The target is an SRPBCC family protein from Archangium.

Target sequence: MIDMKRDVVSTTDREIILTRVYNAPRERVFEVWTKPEHISRWWGPHGFNTVTESMDVRPGGTWKYVMKHAEYGEFDNLITYREVVRPERLVYSHGTSTEVEQFHVTVTFEDQGGKTRLTMHSVWPSAEAFEEVRKFGVEKGGNETLDRLTEHLARLA

Starting minibinder: YIEQFSGEEIAILKPRVELAYFPGSPEQIRKLFEAGADPELVDRFFALKRRLSVEDFQALLEAIRAQ

Predicted starting complex, target first:
């Protein structure tokens, strides 16, 4: 059950918008998104162990990480940061290199009475690219990730 | 379309289908299926993914999960 507001999913033909209200100040939510000791604990699907190779949270910097599964192997990932406006906005691309973008994400962290309204806006380069990821249920993956953030923040409180 | 797969093939596909809603790239999703599975099975499964609509492919995934 998603806590508080039910503003979970809005989509177009190539975009997904997910929104949550977290019971933490936005400085804290931003911190858990930008520190490897935090993000590796809530990022990714159940059954995978996320390991950071390097993380440089600045425009043009990258987060290189590996998602490891005991049965299915290792999955290299690269995030390239485009904008970093602490503590209110991150923009990054997910892709195989700093020059190849599979999709990009804008995350906003709005103060809401000492809590945080987080909006995660993901955009694919085309409707066809979006259909390919929708076939496997990318919306479910995004929602699960944000649920795990709730759990992580609760452990810190 | 589930009739195209034997019971043994479904047993291989199902645990991967249950994880495939995650990773961000088509190449990484395919890698998940290629890990320890018959290449011909993987080719047939992904040929269906390419041909089917989003709705029909999602229905196939649900049928596999239900096995």

The structures and binding effects described here all come from computation rather than measurement.

The first variant, R16D, replaces a binder arginine in helix 1 that lies against target Tyr72. The mutation is expected to reduce affinity sharply, so the starting design remains the incumbent, the best design so far. Asp16 makes no lasting contact, probably because it is too short to reach the ring.

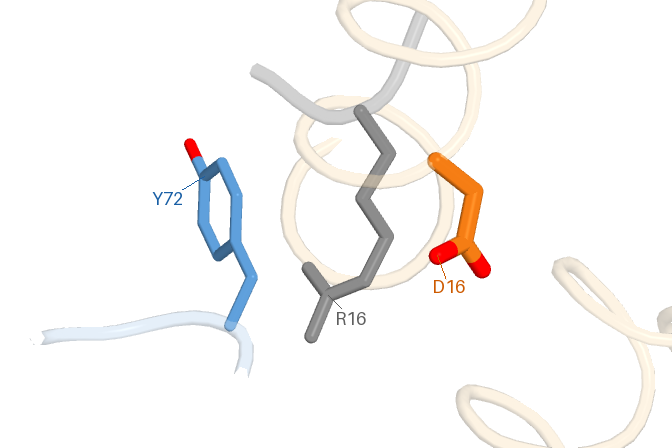
R16D beside target Tyr72, with the old side chain in gray, the new one in orange and the target's residues in blue. Each close-up shows one of several predicted models, with close polar atoms joined by dashes; the text goes by what most predictions agree on, which may be fewer bonds.

P15H changes a proline that grazes target Tyr72, while Q28I replaces a helix 2 glutamine that touches target Phe75 and hydrogen-bonds to the Asp76 backbone. The pair underperforms in silico. His15 bonds to Tyr72 and Ile28 still meets Phe75, but the Asp76 bond disappears, as does binder Lys31's bond to the target Glu74 backbone. Losing this polar hold on the strand may outweigh the gains.

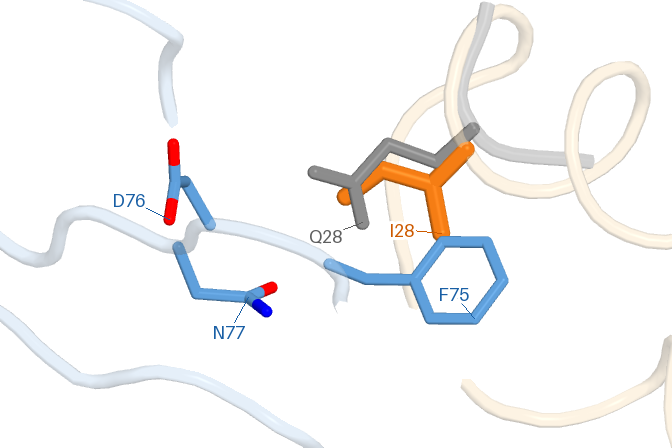
Q28I with target Phe75, Asp76 and Asn77.

In helix 4, E55M replaces a glutamate that only brushes target Arg134. Predicted affinity is essentially unchanged, and the incumbent stays. Methionine finds no steady partner, suggesting a peripheral position.

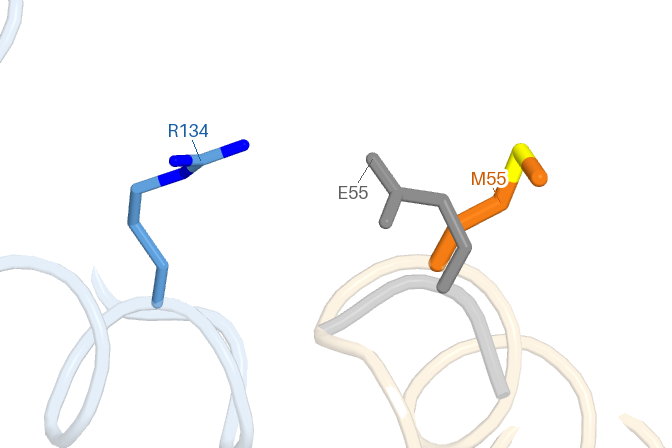
E55M near target Arg134.

Y21R removes a helix 1 tyrosine that contacts target Gly141 and hydrogen-bonds to Glu144. This variant is about as likely to bind, by the model, and is not retained. Arg21 lies along target Lys140 and forms a salt bridge with Glu144, apparently an even trade.

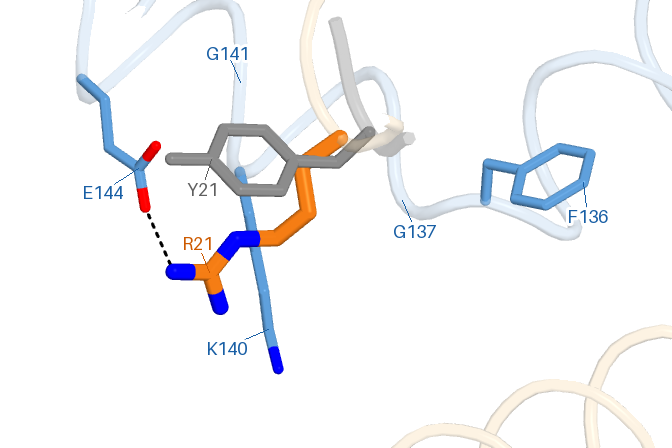
Y21R with target Lys140, Gly141 and Glu144.

F22Y alters a helix 1 ring resting on target Gly44, Pro45 and Glu144, and E55N alters the glutamate near target Arg134. In silico the pair roughly matches the incumbent without displacing it. Asn55 has no stable contact, while Tyr22 keeps Pro45, which may be all the ring needs.

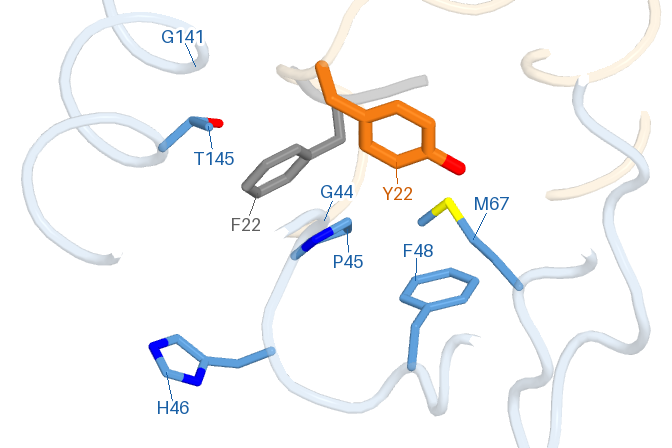
F22Y with target Gly44, Pro45 and His46.

R16S and L61N replace the arginine on target Tyr72 and a helix 4 leucine on target Phe136. The result is expected to be a much weaker binder, and it cannot be placed reliably on the target. Shortening Arg16 is a plausible cause given R16D, though this variant does not separate the mutations.

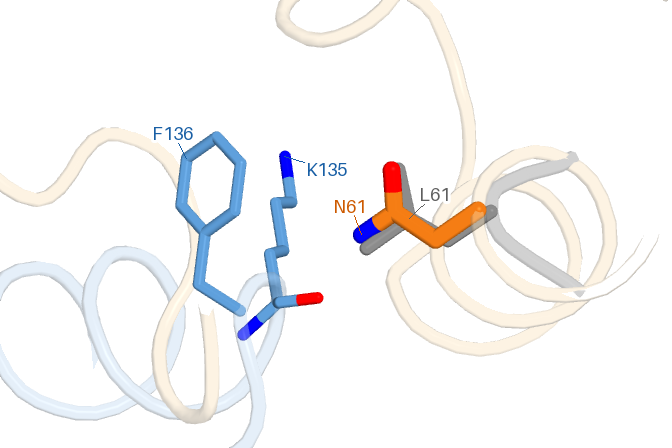
L61N near target Lys135 and Phe136, with the variant laid onto the earlier design's pose.

A20P replaces a helix 1 alanine touching target Phe136 and comes with E55M, beside target Arg134. The variant underperforms badly in silico. Met55 remains unengaged, Pro20 meets target Lys140 and Glu144 instead, and binder Tyr21 loses Gly141 and Glu144 as binder Phe22 acquires new neighbors. Proline, which lacks a backbone amide hydrogen, may distort the helix and shift the fit.

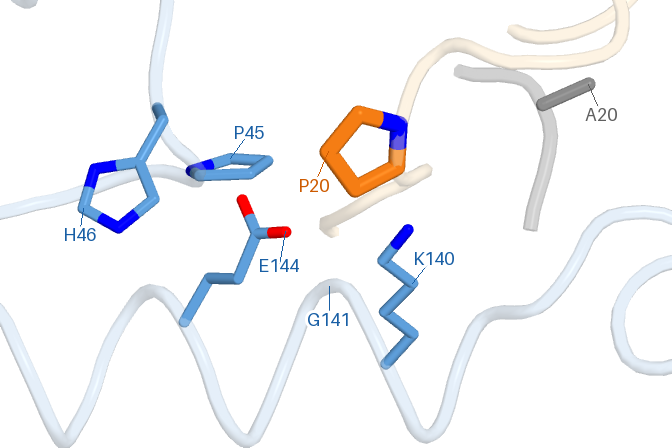
A20P near target Lys140 and Glu144, with the old binder laid onto the new pose.

F57W enlarges a helix 4 ring that sits against target Lys135 and Phe136. This is expected to reduce affinity. Trp57 keeps both partners and bonds to the Lys135 backbone, but binder Gln58 loses its packing against Lys135, so the indole may crowd the site.

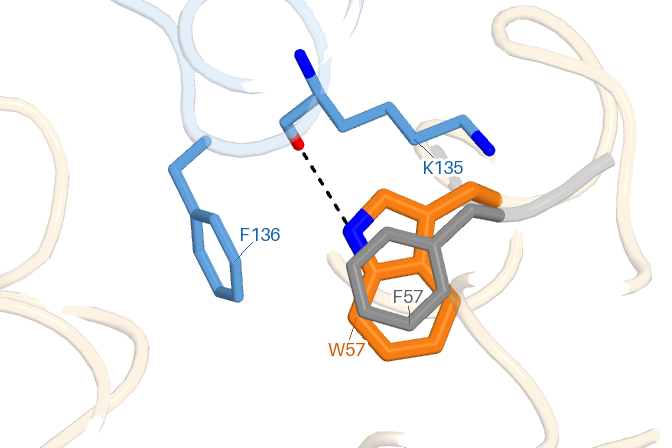
F57W with target Lys135 and Phe136.

F22H changes the ring on target Gly44, Pro45 and Glu144. With it, K49V replaces a helix 3 lysine that forms a salt bridge with target Glu132 and contacts Lys135 and Phe136. Little change in affinity is expected, and neither is kept. His22 still covers Gly44 and Pro45, while Val49 retains Phe136 and a backbone hydrogen bond to Lys135. The salt bridge appears dispensable, although new contacts elsewhere may compensate.

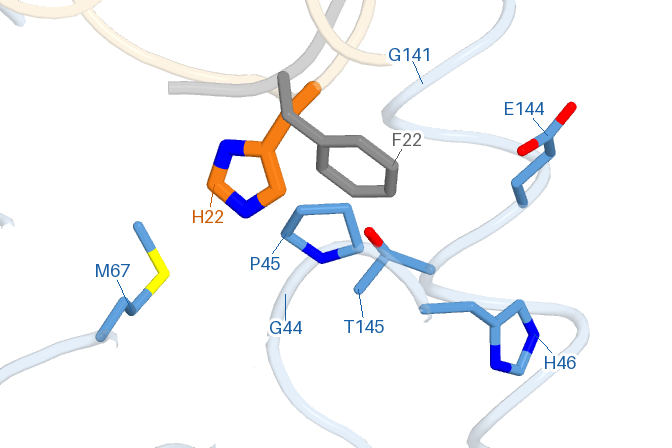
F22H with target Gly44, Pro45 and Glu144.

Y21R, at the tyrosine on target Gly141 and Glu144, now accompanies K49Q, at the lysine paired with target Glu132. This variant outperforms the starting design in silico and becomes the incumbent. Arg21 pairs with Glu144 despite the nearby positive charge of target Lys140, and Gln49 gives up the salt bridge while holding target Lys135 and Phe136. Since Y21R alone is neutral, the gain probably involves K49Q or the combination, perhaps through less positive charge beside Lys135.

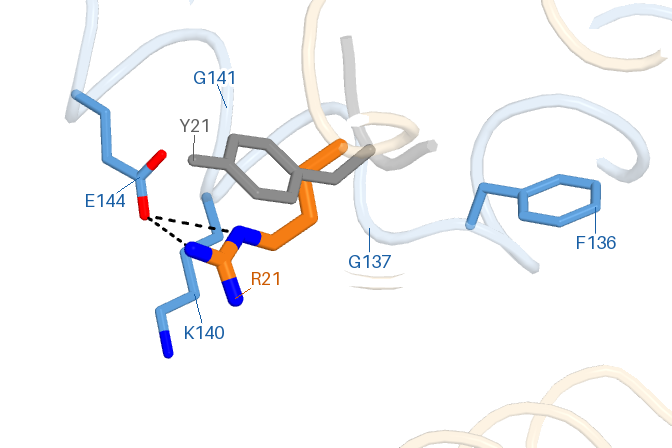
Y21R among target Phe136, Lys140 and Glu144.

On this background, F22I replaces the ring now touching target Gly44, Pro45 and Thr145. The variant is less likely to bind, by the model. Ile22 retains only Pro45. Tyrosine does the same without evident penalty, so a flat ring may matter more than the particular contacts.

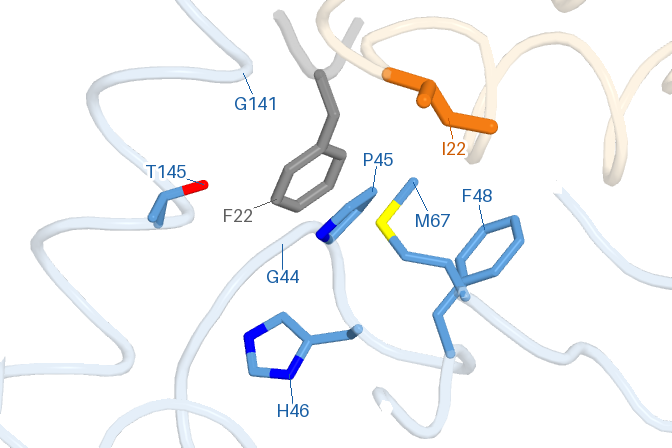
F22I with target Gly44, Pro45 and Thr145.

E8S changes a helix 1 glutamate with no regular target partner, and K31R a helix 2 lysine that bonds to the target Glu74 backbone and leans on Phe75. Together they are expected to reduce affinity greatly. No dependable complex emerges. Position 31 is the likelier cause because it lies in the interface, but the mutations are not separated.

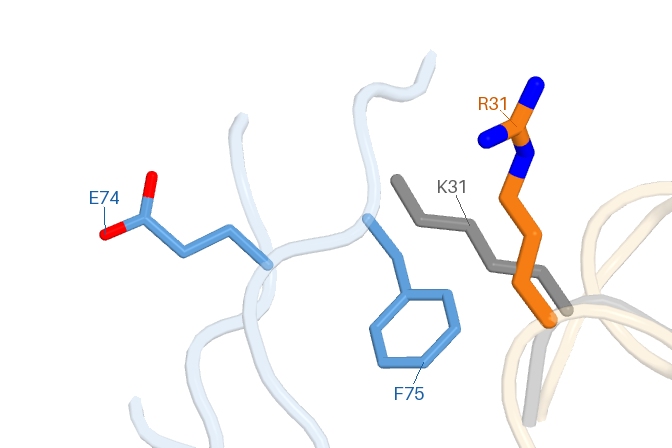
K31R near target Glu74 and Phe75, with the variant laid onto the earlier design's pose.

L61N, now alone, replaces the leucine on target Phe136. It performs about equally in silico and is not adopted. Asn61 bonds to the target Lys135 backbone, possibly offsetting the lost packing. This points further toward Arg16 as the sensitive site in the R16S and L61N pair.

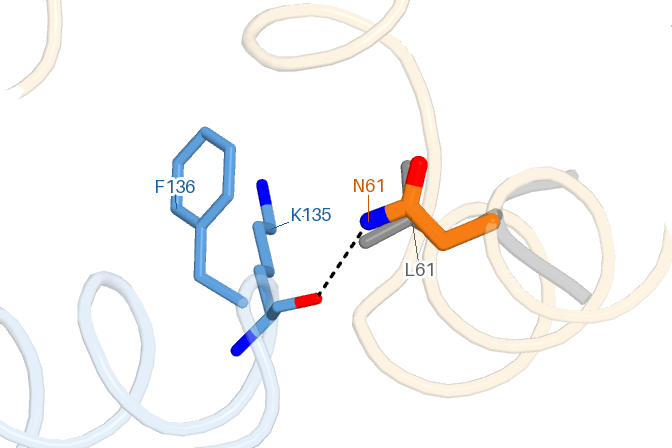
L61N with target Lys135 and Phe136.

K31V replaces the lysine that engages target Glu74 and Phe75. A far weaker binder is expected, and its placement is uncertain. Valine has neither the reach nor a side-chain donor for the bond to Glu74, which may explain the loss.

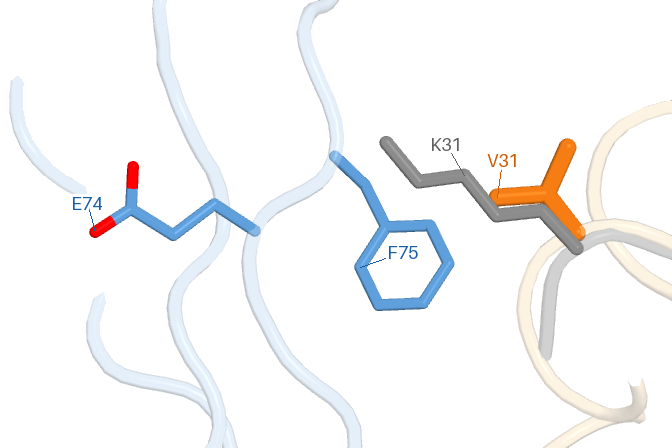
K31V near target Glu74 and Phe75, with the variant laid onto the earlier design's pose.

P15D changes the proline skimming target Tyr72, and F57Y the ring on target Lys135 and Phe136. By the model, this variant is much less likely to bind. Asp15 bonds to Tyr72, but binder Tyr57 and Ala20 lose Phe136, and binder Gln58 loses target Arg134 and Lys135. Taken with F57W, this suggests little room for additions to Phe57, though P15D may contribute.

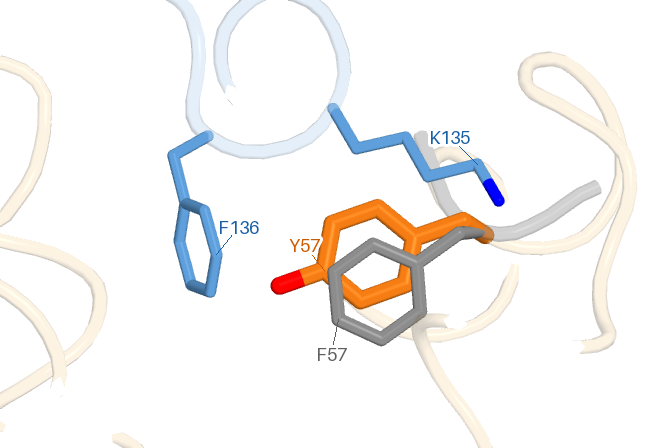
F57Y with target Lys135 and Phe136.

I29V trims a helix 2 isoleucine on target Phe136, while R50I replaces a helix 3 arginine in slight contact with target Lys135. The pair underperforms severely in silico. With no trustworthy pose, contacts cannot explain why; thinner packing and a less stable helix are both possible.

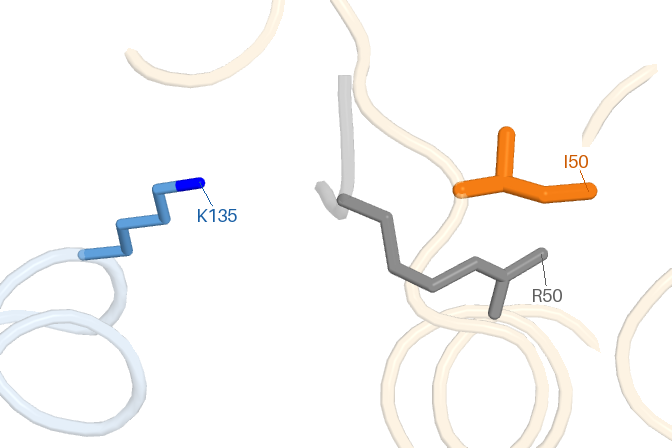
R50I near target Lys135, with the variant laid onto the earlier design's pose.

Q28R replaces the glutamine bonded to the target Asp76 backbone, and Q49L the one against target Lys135 and Phe136. A large reduction in affinity is expected. The model settles on no reliable arrangement, so the loss of either amide could be responsible.

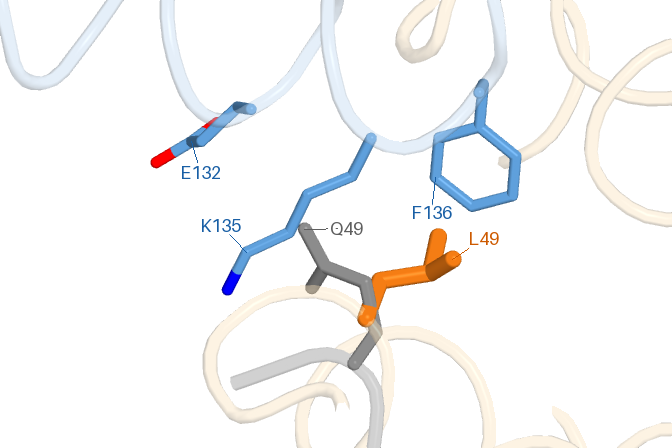
Q49L near target Glu132, Lys135 and Phe136, with the variant laid onto the earlier design's pose.

P23V changes a loop proline resting on target Val138. Alongside it, Q58F replaces a helix 4 glutamine that bonds to the target Arg134 backbone and touches Lys135. This is expected to be a weaker binder. Val23 only skims target Val133 and Val138, Phe58 meets target Gly137, and binder Lys31 loses its bond to Glu74. The forfeited hydrogen bonds may cost more than new packing returns.

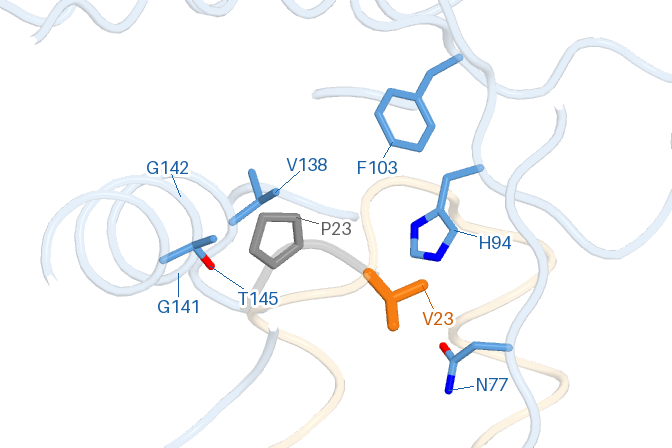
P23V with target Phe103, Val138 and Gly141.

P23F puts an aromatic ring in place of the same proline on target Val138. The mutation is expected to enhance affinity, and the variant becomes the incumbent. Phe23 reaches target Pro45, Phe48, Met67 and Phe75, while binder Arg21 and Phe22 settle against target Gly141. The ring probably fills a hydrophobic pocket beyond proline's reach.

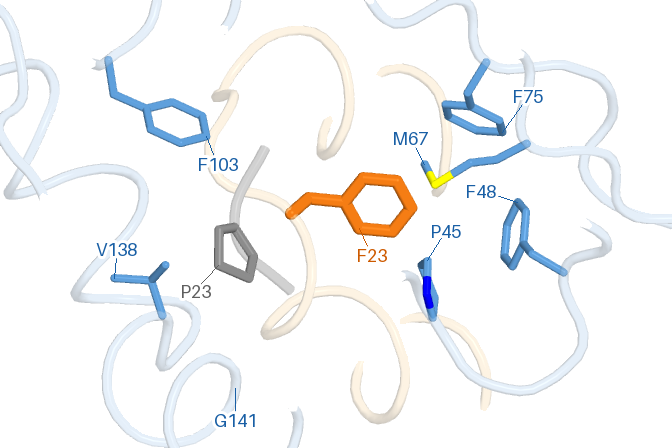
P23F with target Pro45, Phe48, Met67 and Phe75.

The best design overall carries Y21R, P23F and K49Q, and is expected to be a much stronger binder than the starting design.

Final sequence: YIEQFSGEEIAILKPRVELARFFGSPEQIRKLFEAGADPELVDRFFALQRRLSVEDFQALLEAIRAQ

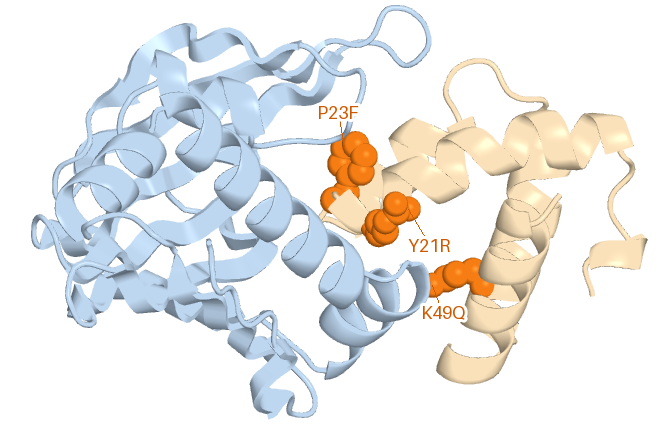
The final complex, with the target in pale blue, the binder in pale orange and the mutated side chains as orange spheres.

Against this target, the predictions favor hydrophobic packing bordered by hydrogen bonds to the target's backbone. Binder position 23 benefits from an aromatic ring that reaches target Phe48, Met67 and Phe75, and position 22 suits a flat ring on target Pro45. Binder Ala20, Ile29, Phe33, Phe45, Phe46 and Phe57 surround target Phe136. The long side chains of binder Arg16, on target Tyr72, and binder Lys31, at target Glu74 and Phe75, are especially worth keeping. The backbone-binding glutamines at binder positions 28 and 58 also appear useful, though the evidence comes from paired mutations. Binder Arg21, facing target Glu144, is favored together with a neutral glutamine at 49, while positions 55 and 61 tolerate the single changes tried.

The predictions argue against shortening binder residues 16 or 31, enlarging Phe57, exchanging the ring at 22 for a branched side chain and, less certainly, putting proline at 20.